The target was large ribosomal subunit protein eL18 from Nitrososphaerota.

Target sequence: MMFANTMVDNTIWTLRSAFKKNKAPIWRALEEELAGPRANRREINVRRLAEITKAGEVVVIPGKILGTGSLGHKLTICAFSISETAAKKVVESGGKVVTFEDLIKKHPDGKGVRIIG

Starting minibinder sequence: MDEEDEEFIEEFVREFDDPRERRRLRRRLRRMRREAKRQGSSFRRIMRRLIKSGPKGQNAEFLIAFFAIFELLFKKYGEEEAIKKMKEIFGLQ

Modelled complex:
Amino acid sequence: MMFANTMVDNTIWTLRSAFKKNKAPIWRALEEELAGPRANRREINVRRLAEITKAGEVVVIPGKILGTGSLGHKLTICAFSISETAAKKVVESGGKVVTFEDLIKKHPDGKGVRIIG
Amino acid sequence: MDEEDEEFIEEFVREFDDPRERRRLRRRLRRMRREAKRQGSSFRRIMRRLIKSGPKGQNAEFLIAFFAIFELLFKKYGEEEAIKKMKEIFGLQ
């Protein structure tokens, strides 16, 4: 499989490795959410995200970001899944949509990262 | 339609089991190919560059969003600047 793999398995390994390396509880909490039943995963739209965040925050969503609503400030966002519409709105607001690998690289101890959902 | 480009798209989407995800991803990749043709760029070269530098093991919905953002930047800035910005936006190497 040259181009893509099952997302969930790779992300679980990445979070597990981060916890082993830095013992930050956020990475274990995210791994447990991702490994758990899909019915427990949260969905949050851009409107709700805008209501509960402030400019410049780094947030991780153990779930899916949906595109309804407007975002009026920069966020750095990492999620298990993001709709095309939501991703466009984040980028158009000057924000970033980062991978778990990059999030962990920049915040290995989990400081400055807020779990939403 | 370039047969080699279509073969590339089908090989890429075959990695995903859900038929709905395959259709959505195929549609997204065909949009990127049309834009590459409009700009006189090679779709397969661009895809190889994005795959080499891009996120690994992502689900179809994430990749659909990823390629949608690339198309937006590609239309606005061209291939080189779009790839540079993708690395910044997605935190890639």
């Amino acid at each position: 499989m040259m181009f893509a793999n099952t997302m969930v398995d790779n992300t679980i390994w990445t979070l597990r490795s981060a916890f082993k390396k830095n013992k930050a509880p956020i990475w274990r909490a995210l791994e447990e959410e991702l490994a758990g039943p899909r019915a427990n995963r949260r969905e949050i739209n851009v409107r709700r995200l805008a209501e509960i965040t402030k400019a410049g925050e780094v947030v991780v969503i153990p779930g899916k970001i949906l595109g309804t609503g407007s975002l009026g400030h920069k966020l750095t966002i990492c999620a298990f899944s993001i709709s095309e519409t939501a991703a466009k709105k984040v980028v158009e607001s000057g924000g970033k949509v980062v991978t778990f690998e990059d999030l962990i690289k920049k915040h290995p101890d989990g400081k400055g990262v807020r779990i939403i959902g | 339609m370039d047969e080699e480009d279509e073969e590339f798209i089908e090989e890429f989407v075959r990695e995903f089991d859900d038929p709905r995800e395959r259709r959505r991803l195929r549609r997204r990749l065909r949009r990127m190919r049309r834009e590459a043709k409009r700009q006189g760029s090679s779709f397969r070269r661009i895809m190889r560059r994005l795959i080499k530098s891009g996120p690994k093991g992502q689900n179809a919905e994430f990749l659909i969003a990823f390629f949608a953002i690339f198309e937006l930047l590609f239309k606005k800035y061209g291939e080189e600047e779009a790839i540079k910005k993708m690395k910044e936006i997605f935190g890639l190497q």

All structures and outcomes described here were computed, and none was measured in an experiment.

The first design made the binder replacements Phe62→Arg/Phe90→His. Phe62 had grazed target Ile82, Val97 and Thr99, and Phe90 had rested against Val97. There was reason to expect weaker binding, and the starting sequence remained the working design. No reliable complex emerged, so neither lost phenyl ring could be singled out.

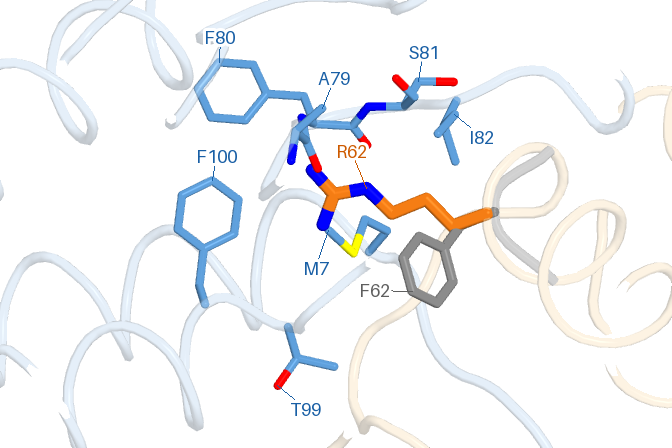
Phe62→Arg overlaid on the earlier pose near target Phe80, Ile82 and Thr99, with the old side chain gray, the new one orange and target residues blue. Dashes in these pictures mark polar contacts in a single prediction; some don't hold up in repeat predictions, and the text doesn't count them.

Glu61→Asp/Phe90→His shortened an acid that had formed a salt bridge with target Lys64, hydrogen-bonded to Ser81 and touched Ile82, and again changed the ring beside Val97. The pair was predicted to make the binder bind better, and was kept. Asp61 preserved both polar interactions and packed against target Ser81, while His90 added a hydrogen bond to the Val97 backbone. Elsewhere, binder Gly57 gained a backbone bond to target Asp9, and binder Ile89 lost its own to Val97. Either replacement may have improved the polar fit.

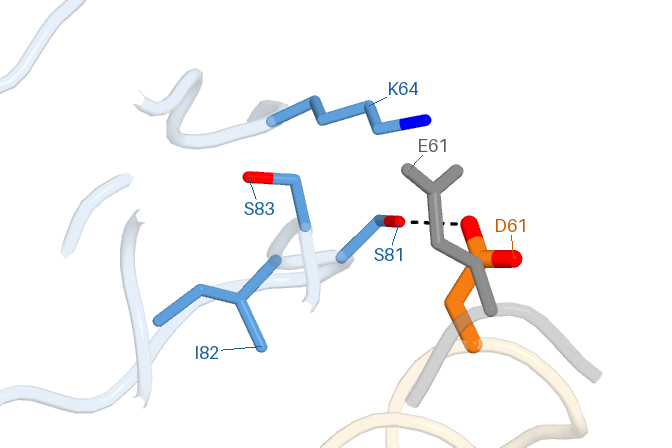
Glu61→Asp beside target Lys64, Ser81 and Ile82.

Lys84→Arg changed a residue in the binder's fifth helix that had no lasting contact with the target. Carrying it, the binder was improved in predicted binding and became the working design. Arg84 made no lasting contact either, so the interface did not explain the gain.

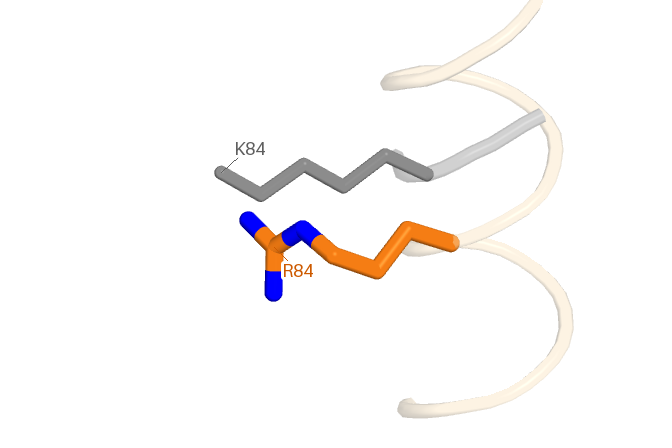
Lys84→Arg, with no target residue near enough to be drawn.

Next came Gln58→Gly/Phe62→Arg/His90→Phe. In the working design, Gln58 bonded to the backbone of target Ala79 and lay against Thr99 and Phe100, Phe62 now covered Ala79 through Ile82 and Val97, and His90 bonded to Asp102. The prediction was a large regression, and the set was dropped. The binder could not be placed reliably; giving up packing and hydrogen bonds together was a plausible cause.

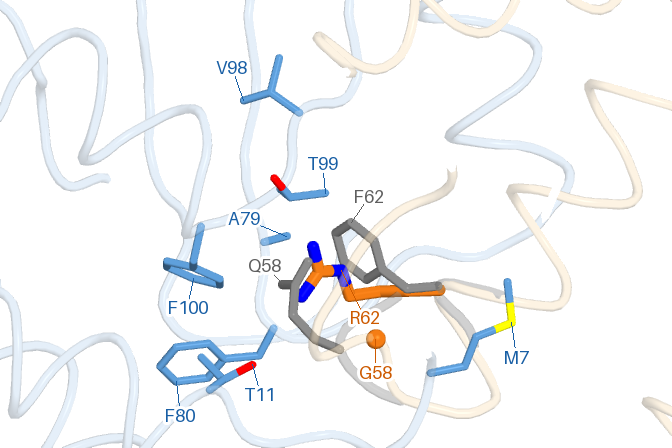
Phe62→Arg and Gln58→Gly near target Ala79, Phe80, Thr99 and Phe100.

Arg28→Ala/Gln58→Asn/Ala65→Leu removed a salt-bridge partner of target Glu84, shortened the amide that reached Ala79, and enlarged a side chain skimming Ile82, Ser83, Glu84 and Ala87. In this variant, predicted recognition was far poorer than in the working design, which was retained. No dependable structure resulted, though lost charge pairing, shorter reach or crowding could each have contributed.

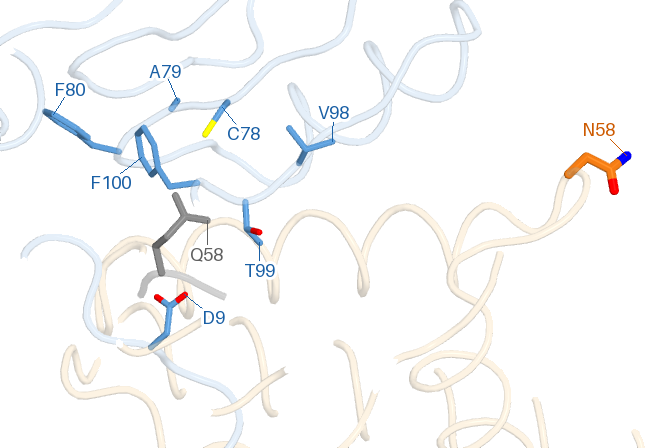
Gln58→Asn overlaid on the earlier pose near target Ala79, Thr99 and Phe100.

In Arg14→Met/Glu15→Asp/Leu50→Gly, the best-connected residue was Glu15, which had touched target Met2 and Ala4 and bonded to the backbone of Phe3, Ala4 and Asn5. Leu50 had brushed target Met7, and Arg14 had no regular partner. The computed verdict was a greatly impaired binder, which was set aside. Its position was uncertain, but aspartate may have been too short to reach that backbone.

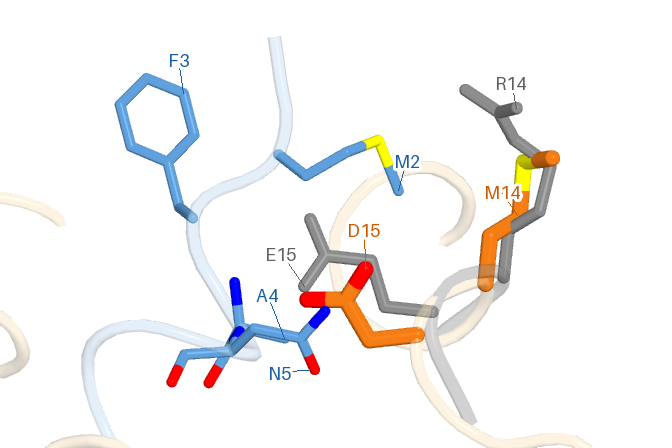
Glu15→Asp and Arg14→Met overlaid on the earlier pose near target Met2 through Asn5.

Glu15→Gln/Leu63→Asp neutralized the same glutamate and put an acid where leucine had packed against target Met7. There was reason to expect much weaker binding, and neither replacement was kept. No clear binding mode emerged. A carboxylate is costly to bury beside methionine, and glutamine may also have accepted backbone hydrogen bonds less well.

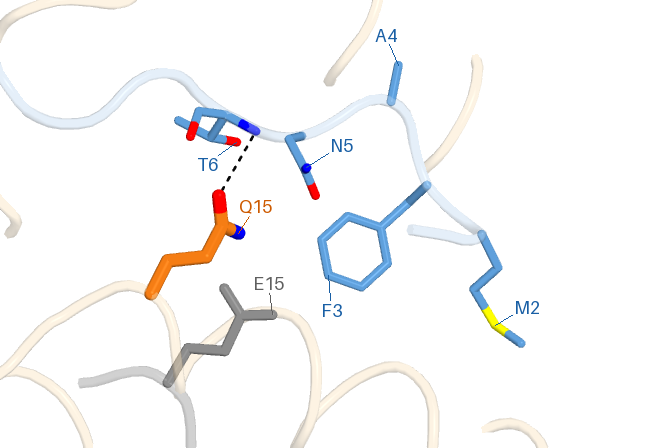
Glu15→Gln beside target Met2 through Thr6.

Pro55→Val/Gln58→Lys/Ile89→Val altered a loop proline lightly touching target Met7, the glutamine bonded to Ala79, and an isoleucine lying against Lys96. The set was predicted to make the binder bind far worse, and was discarded. Val89 still met target Lys96, but the binder shifted: Val55 had no stable partner, and Lys58 only grazed Thr6 and Asn10. Binder Phe12 lost its packing with target Ala4 and Met7, and Glu15 its bond to Ala4, suggesting that the disturbance spread to the first helix.

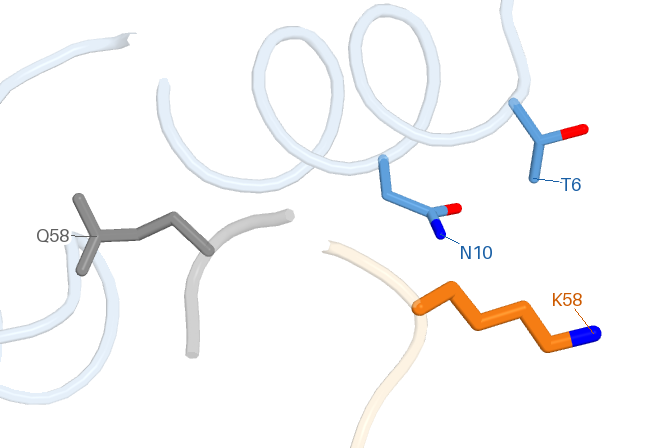
Gln58→Lys near target Thr6 and Asn10, with the old binder overlaid on the new pose.

Ala65→Pro/Ile69→Leu changed the fourth helix, where Ala65 sat near target Ile82 through Glu84 and Ile69 fitted against Ala87, Val91 and Val97. Carrying both, the binder was severely impaired in predicted binding, and the working design stood. The complex was unresolved. Proline, which interrupts helical hydrogen bonding, was a likely cause, although leucine's different branching could also have mattered.

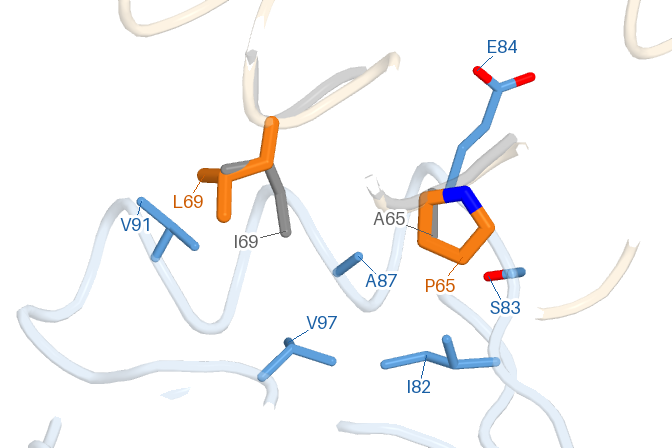
Ile69→Leu and Ala65→Pro overlaid on the earlier pose near target Glu84, Ala87, Val91 and Val97.

Leu50→Gly/Gln58→Arg/Asn59→Asp removed a glancing contact with target Met7 and introduced charges where loop residues had bonded to the backbone of Ala79 and Phe80. This was computed to be a steep regression and was not adopted. With no trustworthy complex, disturbed loop bonding and a third helix loosened by glycine both remained possible reasons.

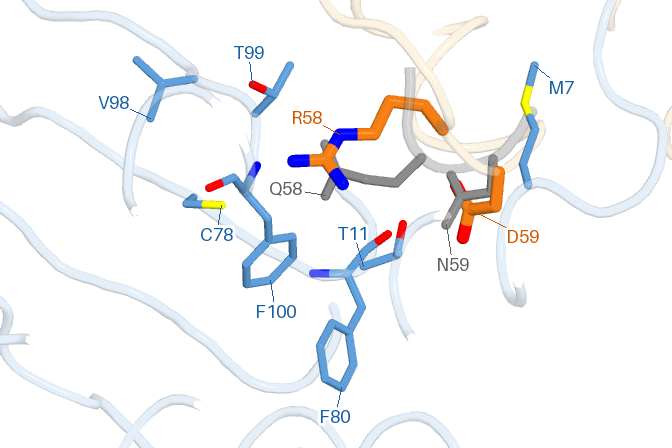
Gln58→Arg and Asn59→Asp near target Thr11, Phe80 and Phe100.

Glu15→Phe/Gly57→Ile/Gln58→His replaced residues that all bonded to target backbone, respectively at Phe3 through Asn5, at Met7 and Asp9, and at Ala79. Modelled recognition was poorer than in the working design, which stayed. Phe15 packed against target Ala4, Asn5 and Val8, Ile57 preserved the main-chain bonds, and His58 bonded to the Phe100 backbone. Binder Phe66 moved from target Val97 and Thr99 to Met7. The new packing apparently did not repay the interactions given up.

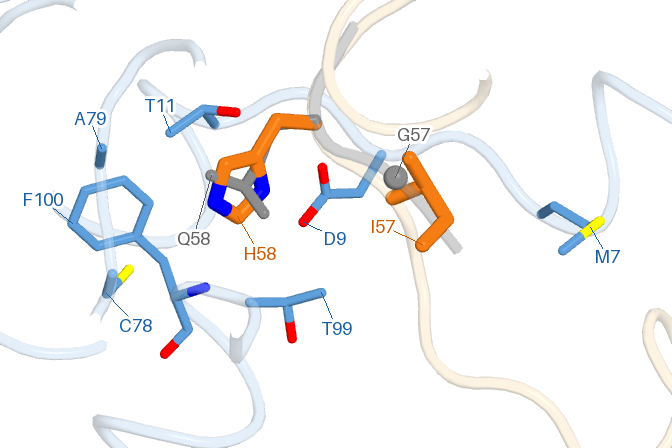
Gln58→His and Gly57→Ile near target Met7, Asp9, Thr99 and Phe100.

Met1→Ser/Phe62→Arg/Phe74→Leu exchanged the ring covering target Ala79 through Ile82 and Val97, along with two residues lacking steady contacts. The predicted verdict was an improved binder, and it became the working design. In a shifted pose, Arg62 hydrogen-bonded to target Thr11 and the backbone of Ala79 and Phe80, and lay against Phe80, while the binder's first helix lost some contacts. Arginine plausibly suited the backbone carbonyls there. It had also appeared in two poorer designs, however, so its value probably depended on the accompanying replacements.

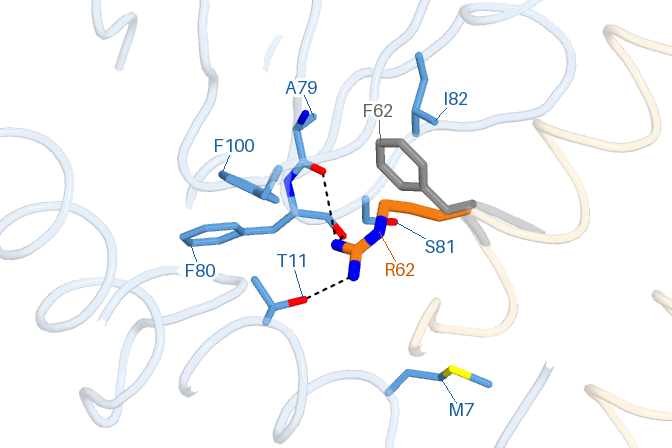
Phe62→Arg beside target Thr11, Ala79 and Phe80.

Asp17→Leu/Arg62→Tyr changed a loop acid with no stable partner and the arginine bonded to target Thr11, Ala79 and Phe80. The pair was predicted to make binding far worse and was rejected. No credible arrangement was found; tyrosine presumably could not reproduce arginine's bonding, and Asp17 may have supported its own loop.

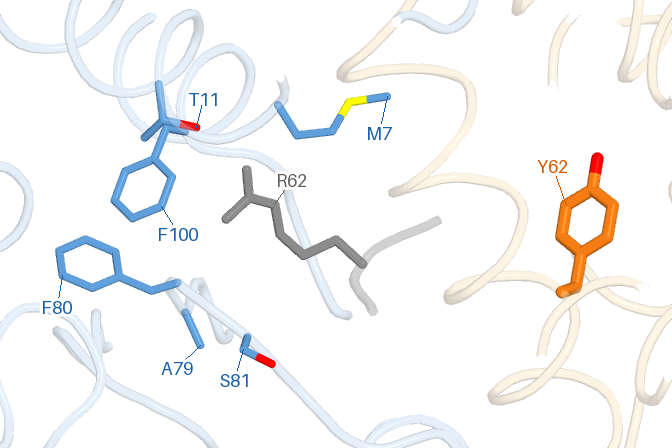
Arg62→Tyr overlaid on the earlier pose near target Thr11, Ala79 and Phe80.

Asp17→Leu/Arg62→Val/Ile89→Leu revisited those positions and also changed the isoleucine against target Lys96. Carrying these, the binder was greatly impaired in computed binding, so the working design continued. Its placement was again unreliable. Valine is short and poorly suited to helices, but the recurring Asp17→Leu could equally have explained both losses.

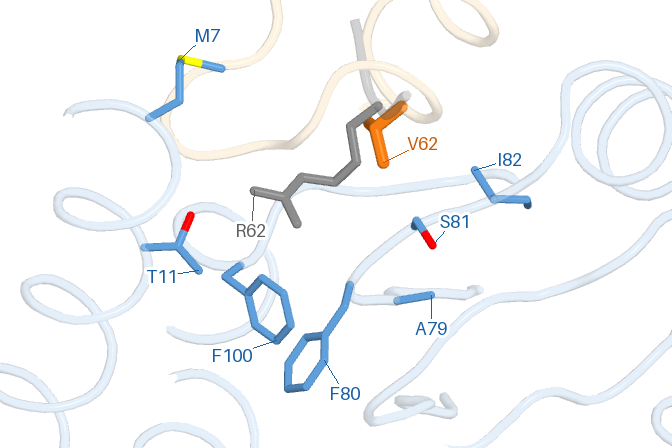
Arg62→Val near target Thr11, Phe80 and Ile82.

Leu50→Val/Arg62→Glu altered a leucine that no longer held any target contact and reversed the charge facing the target's Ala79 and Phe80 backbone. The prediction was a major regression, and the pair was dropped. No convincing complex resulted. Glutamate cannot donate hydrogen bonds to carbonyls, a likely drawback, although its effect was not isolated.

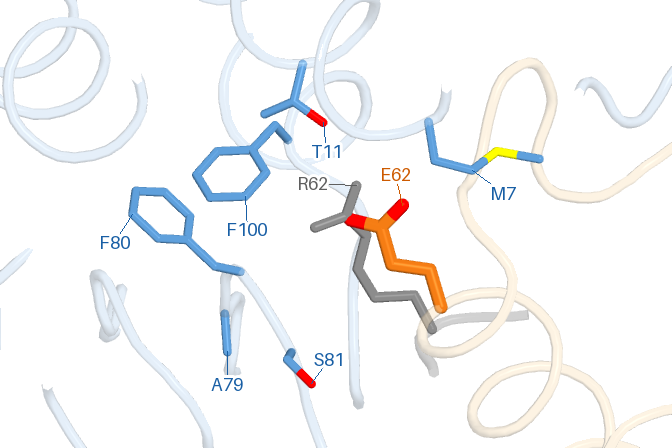
Arg62→Glu overlaid on the earlier pose near target Thr11, Ala79 and Phe80.

Lys56→Glu, made alone, reversed the charge of a loop residue that had only brushed target Glu101. Predicted recognition was far poorer, and lysine was retained. Glu56 found no lasting partner. Repulsion from target Glu101 was conceivable, but so faint a contact hardly explained the size of the loss.

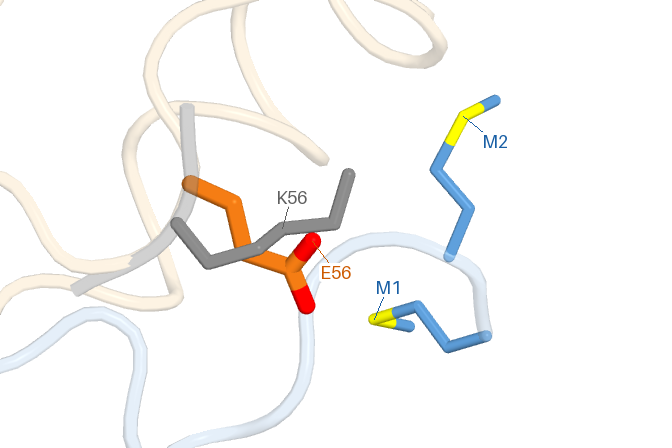
Lys56→Glu with target Met1 and Met2.

In Gln58→Glu/Leu72→Tyr/Gly91→Trp, Leu72 had packed against target Lys88 and Val91. Gln58 by now only skimmed target Met7, Thr99 and Glu101, and Gly91 lay at the edge of Asp102 and Lys105. The modelled verdict was a severely impaired binder, which was not carried forward. Without a dependable structure, crowding by the aromatic rings and repulsion near target Glu101 were only conjectures.

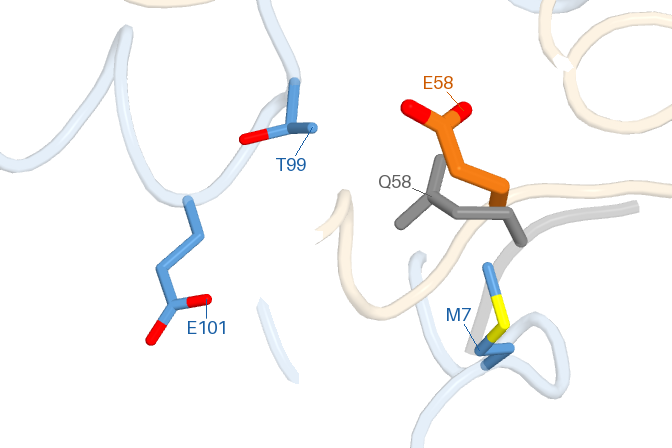
Gln58→Glu near target Met7, Thr99 and Glu101.

Leu63→Lys/Glu88→Leu/Ile89→Phe changed the leucine now resting on target Phe3, an acid without a steady partner, and the isoleucine beside Lys96. There was reason to expect much weaker binding, and the working design was unchanged. No binding mode could be trusted. Charge at a nonpolar contact may have been costly, as suspected for Leu63→Asp, though neither was tried alone.

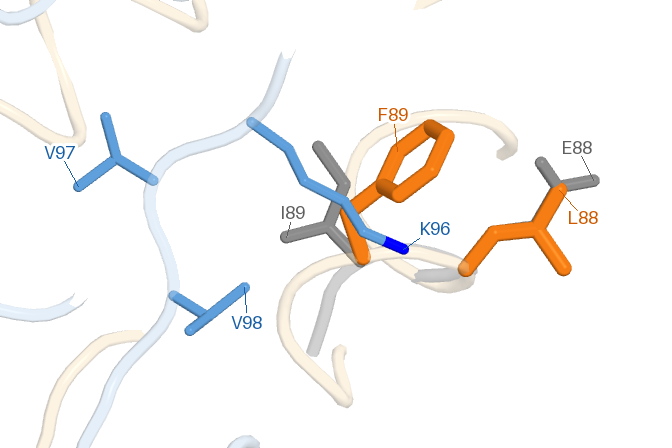
Ile89→Phe and Glu88→Leu overlaid on the earlier pose near target Lys96, Val97 and Val98.

Lys56→Phe/Arg62→Met/Leu63→Ile replaced the lysine near target Glu101, the arginine bonded to Thr11, Ala79 and Phe80, and the leucine against Phe3. The set was predicted to make the binder bind better, and was kept. Phe56 packed against target Thr6 and Met7, Met62 lay along Phe80, Ser81 and Ile82, and Ile63 just reached Met7. Binder Glu11 and Glu15 gained contact with target Phe3, and binder Phe12 regained Met7. Broader nonpolar packing may have outweighed the lost hydrogen bonds, with methionine preserving much of arginine's reach and flexibility.

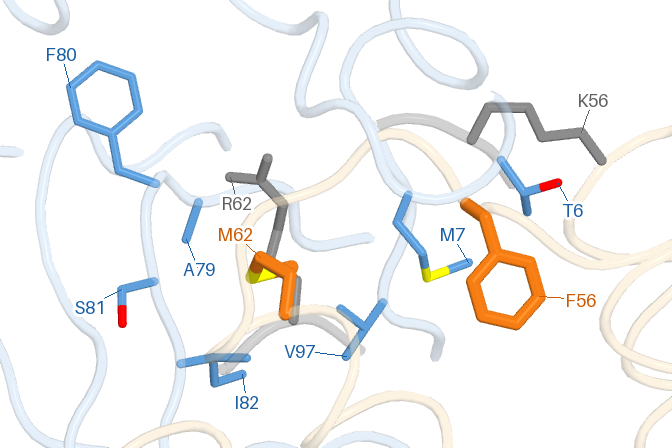
Arg62→Met and Lys56→Phe near target Thr6, Met7, Phe80 and Ile82.

That design was the best overall, with a confidently modelled interface and far better predicted binding than the start. It carried Met1→Ser/Lys56→Phe/Glu61→Asp/Phe62→Met/Leu63→Ile/Phe74→Leu/Lys84→Arg/Phe90→His.

Final sequence: SDEEDEEFIEEFVREFDDPRERRRLRRRLRRMRREAKRQGSSFRRIMRRLIKSGPFGQNADMIIAFFAIFELLLKKYGEEEAIRKMKEIHGLQ

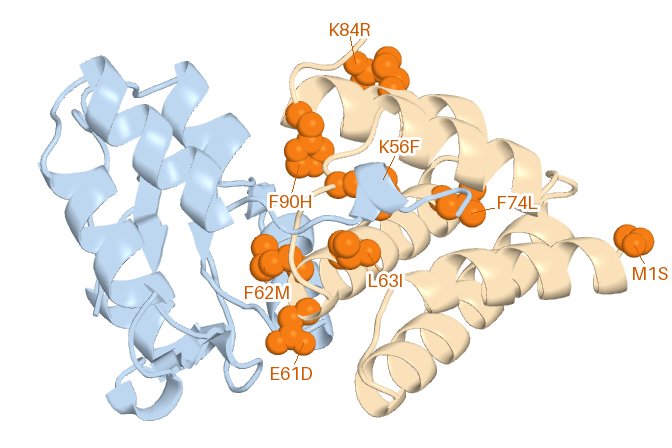
The final complex, with the target pale blue, the binder pale orange and side chains differing from the start as orange spheres.

The predictions favored nonpolar cover for two regions of the target. Its Phe3 and Met7 were met by binder Phe8, Phe12, Phe16, Ile51 and Phe56, with Glu11 and Glu15 alongside. Its surface around Ala87, Val91 and Val97 took binder Phe66, Ile69 and Leu72, with Ile89 against neighboring Lys96. Target Phe80 through Ile82 was best served by a long, flexible residue at binder position 62, methionine or, in one setting, arginine.

The favored polar contacts joined the backbone of binder Gly57 to target Thr6 and Asn10, Asn59 to the Phe80 backbone, the short acid Asp61 to Ser81, His90 to Asp102, and the basic Arg28 to Glu84. Arginine was also preferred at binder position 84, for no evident structural reason.

Within the binder, the predictions argued most directly against glutamate at 56. They also disfavored designs that replaced Glu15 or Gln58, put a charge at 63, put proline or leucine at 65, or placed tyrosine, valine or glutamate at 62, although those cautions all rested on combined replacements.